# Reading an antibody interface with SdhE, mutation by mutation

How can an antibody hold a helical surface where charged and oily side chains lie side by side? Carboxylates need polar partners to replace the water they give up, while nonpolar groups need close-fitting cover. This is the problem posed by our target, the FAD assembly factor SdhE from Piscirickettsiaceae. Every structure and binding effect here is a computed prediction, and none has been measured.

Target sequence: MTVESEQQLLQWKRLQFNCRRGNAEVEYLLSSYCHHLNPQNPHHRDQMDDLEALLSESDQTLFEWLLQSDTAESPGLIKIPDAFKPLIQAIRCFNRNMTT

Starting antibody Fv: VH: EVKLVESGGGLVQPGGSRKLSCAASGFTVSDYLMAWVRQAPGKGPEWVAFIFGLVPDTYYADTVTGRFTISRENAKNTLYLEMSSLRSEDTAMYYCARSRSNSPLSRALAYWGQGTSVTVSS VL: DVVMTQTPLSLPVSLGDQASISCRSSQSLLLSPGYTLLHWYLQKPGQSPKLLIYKASNRDSGVPDRFSGSGSGTDFTLKISRVEAEDLGVYFCSQTISSPITFGGGTKLEIK

Predicted complex (target, then binder):
Amino acid sequence: MTVESEQQLLQWKRLQFNCRRGNAEVEYLLSSYCHHLNPQNPHHRDQMDDLEALLSESDQTLFEWLLQSDTAESPGLIKIPDAFKPLIQAIRCFNRNMTT
Amino acid sequence: EVKLVESGGGLVQPGGSRKLSCAASGFTVSDYLMAWVRQAPGKGPEWVAFIFGLVPDTYYADTVTGRFTISRENAKNTLYLEMSSLRSEDTAMYYCARSRSNSPLSRALAYWGQGTSVTVSS
Amino acid sequence: DVVMTQTPLSLPVSLGDQASISCRSSQSLLLSPGYTLLHWYLQKPGQSPKLLIYKASNRDSGVPDRFSGSGSGTDFTLKISRVEAEDLGVYFCSQTISSPITFGGGTKLEIK
Repeated sequence: MTVESEQQLLQWKRLQFNCRRGNAEVEYLLSSYCHHLNPQNPHHRDQMDDLEALLSESDQTLFEWLLQSDTAESPGLIKIPDAFKPLIQAIRCFNRNMTT
Repeated sequence: EVKLVESGGGLVQPGGSRKLSCAASGFTVSDYLMAWVRQAPGKGPEWVAFIFGLVPDTYYADTVTGRFTISRENAKNTLYLEMSSLRSEDTAMYYCARSRSNSPLSRALAYWGQGTSVTVSS
Repeated sequence: DVVMTQTPLSLPVSLGDQASISCRSSQSLLLSPGYTLLHWYLQKPGQSPKLLIYKASNRDSGVPDRFSGSGSGTDFTLKISRVEAEDLGVYFCSQTISSPITFGGGTKLEIK
């Protein structure tokens, strides 16, 4: 196991813990996405870094971005920064492509 | 091996139109953030537009808004830039570019084509 | 718009020298702890830009370890520990924290 592989495993464990949220559906979406990342796969390094950045956001922000921003632009919601939009879409769509 | 090949440039009169193409291989264009970046002679790069997401979102520089349209054709794995009402300040090398990964939070552009030249001259 | 200011505009060096290029942004490029949206590109004569450093300090695949990026907030530095002939060209910093994506004006690394 390389130094980078060990660092990715530790990061992945932190991410799994930090996916815990007060809203169960937000937690499910984040945890489902995180669980499918493979810490032994160096090609997932960018995705893990991106998720770590997103997880620094508040529970209310993640609730609004993941659950309440289905329409193009909803009045009164916190807008998704341009940088986060692709990741939010990936997380929201991830479970829609899975079989039950 | 990611490969991007731009085409469709050339000489255009002011007020004219042009459609640039970027043929992509080694990846699916709809999975990544794709961009057009231009560079006027002797100048630094200038971002023009990007497109991302399955239901695509598009963004444009203020200097081109209302005149340029970024789009993609997934069946041909091709990115486009439709340019209208061209001005002399649109003269540049136009590059097609792709993000580092399919979750491109950083929006760093890791893959670039060779560029296609557009010259707007009367 | 986020303004990116590079210094120097031209950096003459001898082969084997260390080179240092500065980039300053008009606002913070920090998206979250440990996540800074500043990138460095090299454009060799007659070529398209090539990504060197992403997120302030990460080398892109295939970039030699003589290239290093550092800095935080609004002040950033690219260092080349031992300049080689293939390192010559124009270096650009770029921010991606907000739209429009903006680039610095460039720093030309050239032989004395």

Numbering runs sequentially along each chain, with no antibody numbering scheme. Binder residues are marked VH or VL, and unmarked residues belong to SdhE. Each trial is compared with the parent, the best design up to that point.

In the starting model, CDR-H3 reaches from Asp46, Gln47 and Asp50 across to Ala83, Phe84 and Pro86. CDR-H2 also touches Pro86, while the VL loops meet Asp49, Asp50, Ala53 and the stretch from Asp82 to Phe84.

## Trial 1: VH L105R

Q: Is VH L105R a gain or a loss for binding?

A: A large predicted loss, so the parent stays. VH Leu105, in CDR-H3, lies against Asp50, Ala83 and Phe84, and its backbone hydrogen-bonds to Asp50. The arginine variant cannot be placed on the target with confidence, so its contacts are unknown. A positive charge near Asp50 may look attractive, but the long, charged side chain probably suits the nonpolar neighbours poorly.

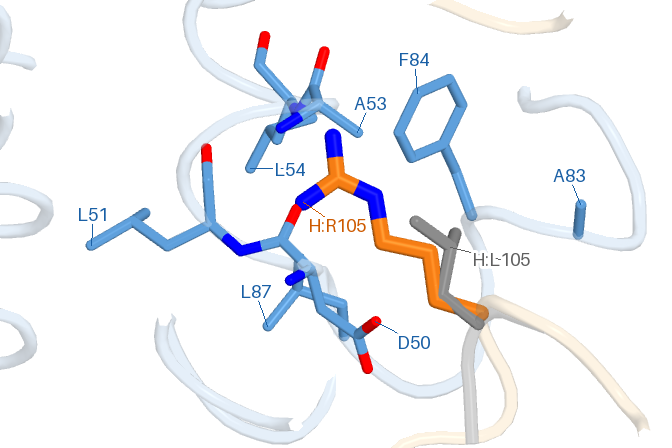
VH L105R laid onto the parent's pose near Asp50, Ala83, Phe84 and Leu87, with the old side chain gray, the new one orange and target residues blue. Here and below, any dashes link polar atoms that lie close in one sampled model; the description keeps to bonds found in a majority of the models.

## Trial 2: VL S99N

Q: Could VL S99N cost the binder some of its grip?

A: No, the modelled grip tightens, and the mutation is carried forward. VL Ser99, in CDR-L3, hydrogen-bonds to Asp82. Asparagine makes a backbone hydrogen bond to that residue and also rests against it. The larger amide plausibly adds contact surface while remaining polar enough to sit beside a carboxylate.

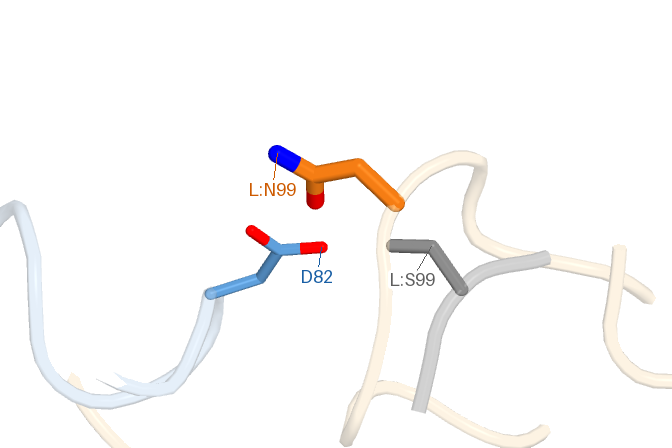
VL S99N beside Asp82.

## Trial 3: VH F52D/VL N99S

Q: Is VH F52D/VL N99S worth pursuing?

A: No, it is predicted to bind worse and is set aside. In CDR-H2, VH Asp52 still touches Pro86, but a carboxylate is likely a poorer partner for proline's ring than phenylalanine. VL Ser99 keeps the backbone bond to Asp82 without the asparagine's packing. VH Val55 gains Gln89 and Ala90, while VH Leu105 loses Ala83. Because the pair undoes the previous gain, we cannot tell how much F52D itself costs.

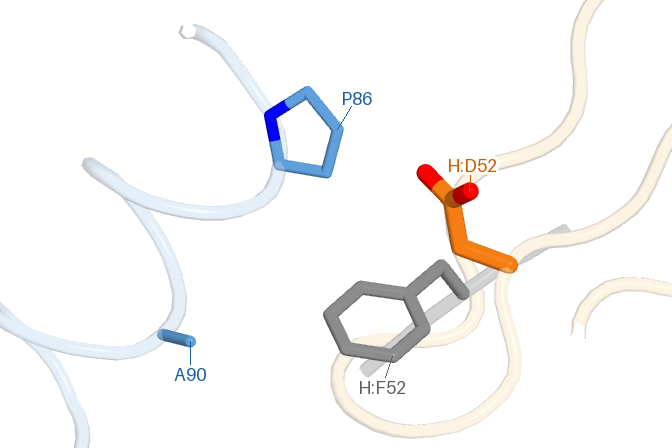
VH F52D near Pro86 and Ala90.

## Trial 4: VH D57E/VL S32P

Q: Does VH D57E/VL S32P bind more poorly than the parent?

A: Yes, far more poorly in the prediction, so neither mutation is kept. VH Asp57, in CDR-H2, only grazes Gln89, whereas the longer glutamate packs and hydrogen-bonds there. In CDR-L1, VL Ser32 rests on Ala53, but proline merely brushes Ala53 and Ser56. Nearby, VL Leu31 loses Ala83, and VL Tyr35 trades its bond to Asp50 for one to the Asp49 backbone. Proline's rigidity may reshape this loop, though the two mutations are not tested apart.

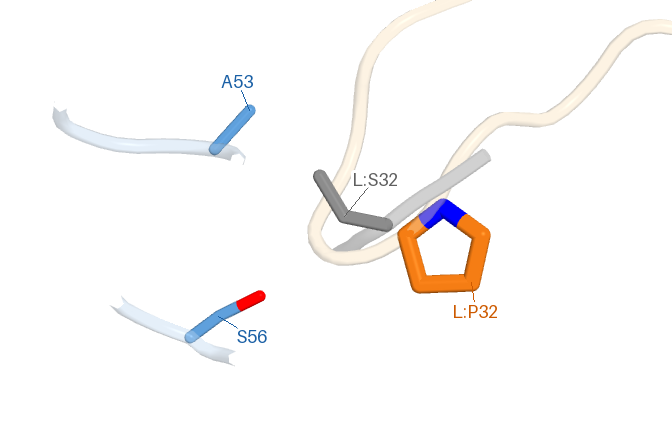
VL S32P near Ala53 and Ser56.

## Trial 5: VH L105Y

Q: With VH L105Y, would the complex be more or less stable?

A: Much less stable, as modelled, and the parent stands. Tyrosine gives up the leucine's contacts with Ala83 and Phe84. It lies instead along Asp46, Gln47 and Asp50, hydrogen-bonding to the backbone of the first two. The bulky, hydroxyl-tipped ring apparently does not fit the nonpolar recess, and the new bonds seem not to repay leaving it.

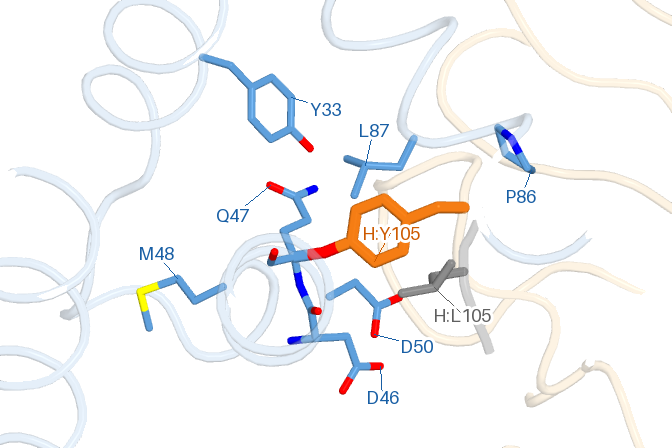
VH L105Y among Asp46, Gln47, Asp50, Pro86 and Leu87.

## Trial 6: VH S101G

Q: Would you call VH S101G a gain or a loss?

A: Neither: predicted binding is about the same, and the serine stays. VH Ser101, in CDR-H3, leans on Asp46, which glycine scarcely reaches. Elsewhere, VL Leu31 picks up Pro81, and VL Tyr35 bonds to the backbone of Asp49 and Asp50. Either the serine contributes little or these shifts offset its removal.

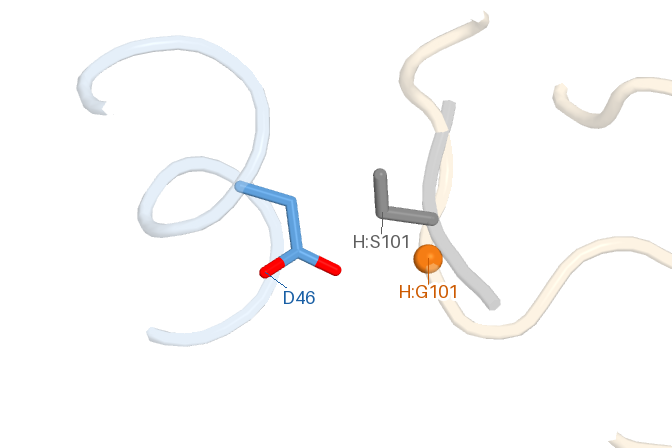
VH S101G beside Asp46.

## Trial 7: VL L31F/S32M

Q: Could VL L31F/S32M loosen the binder's hold?

A: Yes, the predicted hold weakens, and the pair is dropped. In CDR-L1, VL Phe31 keeps the leucine's contacts with Ala83 and Phe84 and adds Pro81. VL Met32 keeps the serine's contact with Ala53 and adds Phe84. These extra contacts do not explain the loss. Two larger neighbours may crowd the loop, but neither can be singled out.

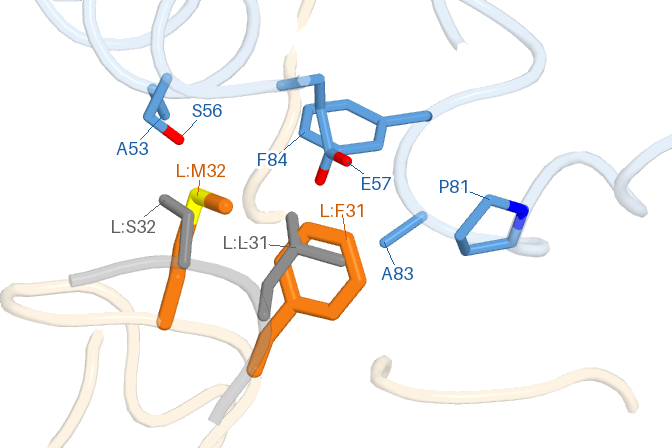
VL L31F/S32M near Ala53, Pro81, Ala83 and Phe84.

## Trial 8: VH P104L

Q: Does VH P104L deserve a place in the binder?

A: Yes, it is predicted to bind better and becomes the parent. VH Pro104, in CDR-H3, sits against Pro86 and Leu87. Leucine keeps both contacts and adds a backbone hydrogen bond to Asp50. Unlike proline, it has a backbone NH to donate, so it can plausibly serve the acid and the nonpolar patch together.

The surroundings adjust too: VH Leu54 reaches Gln47, VH Val55 reaches Ala90, and VH Asn102 makes a backbone bond to Asp46. The gain comes despite the loss of the VH Arg100 salt bridge with Asp46 and some packing on Gln47 and Ala83.

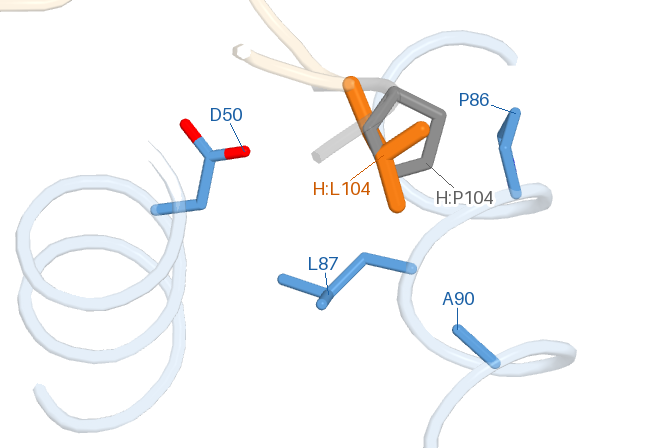
VH P104L near Asp50, Pro86, Leu87 and Ala90.

## Trial 9: VH Y59F/N102H

Q: Suppose a colleague expects VH Y59F/N102H to weaken binding. Would the prediction agree?

A: No, computed binding is comparable, and the parent is retained. VH Tyr59, in CDR-H2, brushes Lys85 and Pro86, while phenylalanine makes no lasting contact. In CDR-H3, VH His102 preserves the asparagine's packing and backbone bond at Asp46, then adds packing and a hydrogen bond at His43. The effects may cancel, or both may be small.

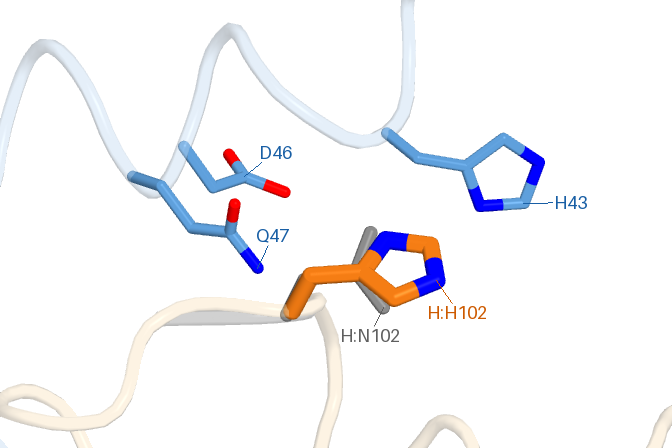
VH N102H near His43, Asp46 and Gln47.

## Trial 10: VH L105F

Q: Would VH L105F make the complex more or less stable?

A: Less stable in the model, so leucine remains. VH Leu105 now contacts Asp50, Phe84 and Leu87, and phenylalanine extends this to Ala53 and Ala83. However, VL Ser32 loses its packing and hydrogen bond at Ala53, and VL Leu31 loses Pro81. The ring seems to take up room at CDR-L1's expense. Alongside arginine and tyrosine, this suggests that the recess limits size and shape as well as polarity.

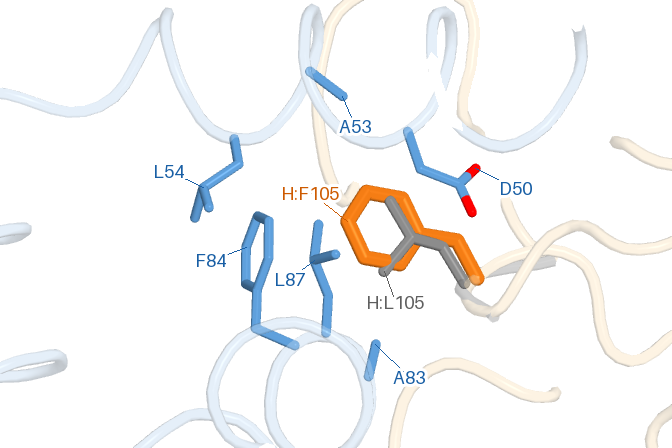
VH L105F among Asp50, Ala53, Ala83, Phe84 and Leu87.

## Trial 11: VH V55T/VL S98F

Q: Does VH V55T/VL S98F help or hurt binding?

A: It is predicted to hurt, and is not kept. VH Val55, in CDR-H2, covers Ala90, but the more polar threonine has no stable contact. VL Ser98, in CDR-L3, hydrogen-bonds to Asp82, which phenylalanine cannot do with its side chain and only skims. VL Tyr35 also loses its bond to the Asp50 backbone. Each mutation removes a chemically matched pairing, so either or both could be responsible.

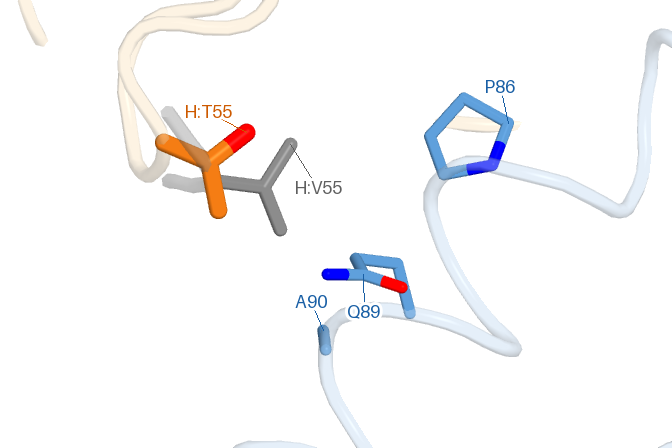
VH V55T near Pro86, Gln89 and Ala90.

## Trial 12: VH D57F/N102R

Q: Could VH D57F/N102R cost the binder some grip?

A: No, the computed grip tightens, and both mutations enter the parent. VH Asp57 hardly meets Pro86 and Gln89, whereas phenylalanine settles on Lys85 and Pro86, whose hydrocarbon portions suit a ring. VH Arg102 keeps the asparagine's contacts with Asp46, adds a backbone bond to Gln47, and packs and hydrogen-bonds at His43. Its charge may suit this acidic region, although no salt bridge appears.

In CDR-H2, VH Val55 gains Pro86 and Gln89, and VH Pro56 gains a backbone bond to Gln89. VL Tyr35 loses its bonds to Asp50, and VH Leu54 leaves Gln47. Histidine also reached His43 without a net gain, so that contact need not be the cause, and the credit belongs to the pair.

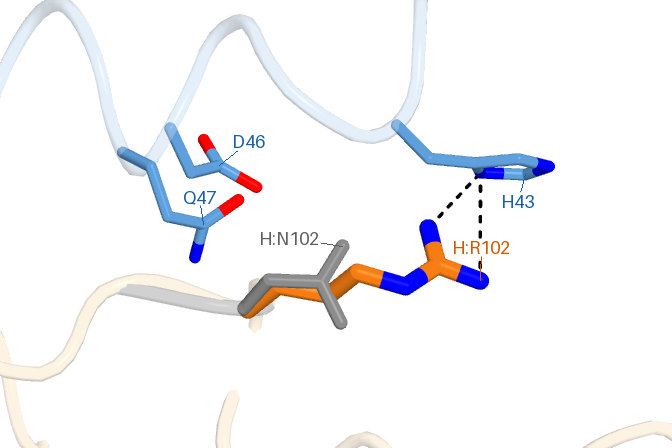
VH N102R near His43, Asp46 and Gln47.

## Trial 13: VH P56D/L105I

Q: Is VH P56D/L105I worth pursuing?

A: Not for binding, which is predicted to stay about level, so the parent is unchanged. VH Asp56, in CDR-H2, keeps the proline's backbone bond to Gln89. VH Ile105 keeps the leucine's contacts with Asp50, Phe84 and Leu87 and adds Ala83. An aliphatic side chain of the same size seems acceptable, although opposing effects could be hidden within the pair.

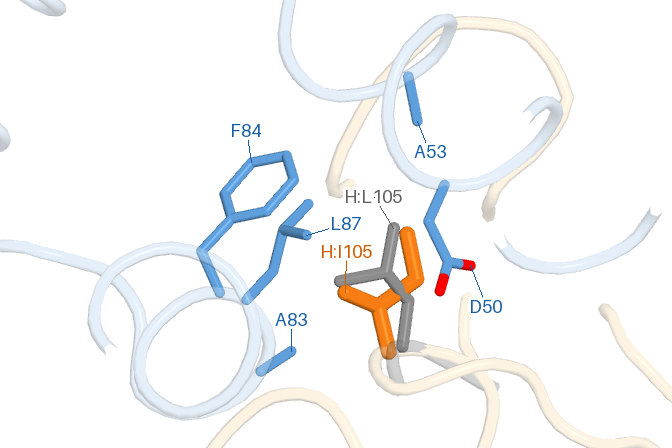
VH L105I among Asp50, Ala53, Ala83, Phe84 and Leu87.

## Trial 14: VH P56D

Q: Does VH P56D alone bind more poorly than the parent?

A: No, predicted binding is comparable, and proline stays. Both residues bond to Gln89 through their backbone, which probably explains why the side chain matters so little. This also suggests that L105I was close to neutral in the previous trial.

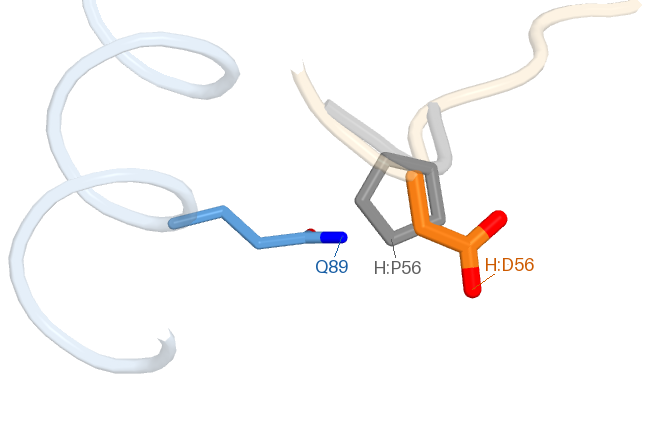
VH P56D beside Gln89.

## Trial 15: VL I97Y

Q: If VL I97Y went into the binder, would the complex be more or less stable?

A: About equally stable in the model, so it is not adopted. VL Ile97, in CDR-L3, makes a backbone-to-backbone hydrogen bond with Ala83. Tyrosine preserves it and adds packing on Pro81. The main chain appears to do the work here, with the extra ring contact worth little.

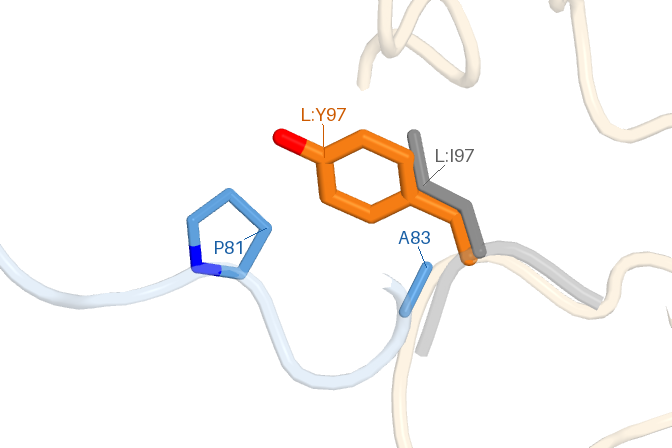
VL I97Y near Pro81 and Ala83.

## The resulting design

The best design overall emerges from trial 12 and carries VH D57F/N102R/P104L and VL S99N. It is predicted to bind far better than the starting Fv, with a confidently modelled interface.

Final sequence: VH: EVKLVESGGGLVQPGGSRKLSCAASGFTVSDYLMAWVRQAPGKGPEWVAFIFGLVPFTYYADTVTGRFTISRENAKNTLYLEMSSLRSEDTAMYYCARSRSRSLLSRALAYWGQGTSVTVSS VL: DVVMTQTPLSLPVSLGDQASISCRSSQSLLLSPGYTLLHWYLQKPGQSPKLLIYKASNRDSGVPDRFSGSGSGTDFTLKISRVEAEDLGVYFCSQTISNPITFGGGTKLEIK

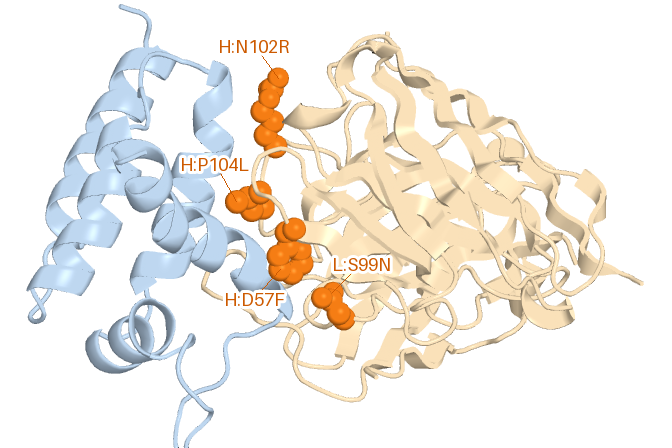
The whole final complex, with SdhE pale blue, the binder pale orange and side chains that differ from the start as orange spheres.

## What SdhE wants from a binder

At the centre, the predictions favor medium-sized aliphatic side chains in CDR-H3. VH Leu105 covers Phe84 and Leu87 beside Asp50, with isoleucine apparently tolerated. VH Leu104 covers Pro86 and Leu87 while its backbone, along with VH Ser103, hydrogen-bonds to Asp50.

Around this centre, they favor nonpolar cover from VH Phe52, Val55 and Phe57 over Lys85, Pro86 and Ala90, and from VL Leu31 over Pro81, Ala83 and Phe84. Polar partners suit the edges: VL Ser98 and Asn99 at Asp82, and VH Arg102 at His43 and Asp46. Of these choices, only VH Leu104, VH Leu105 and VL Asn99 are supported by single mutations. VH positions 56 and 101 and VL position 97 tolerate the substitutions tried.

The predictions argue against arginine or aromatic rings at VH 105. Less firmly, since the evidence comes from pairs, they discourage proline or added bulk at VL 31–32, polar replacements at VH 52 and 55, and a ring at VL 98. Throughout, they favor side chains that fit their spot in size and chemistry over those that simply touch more of the target.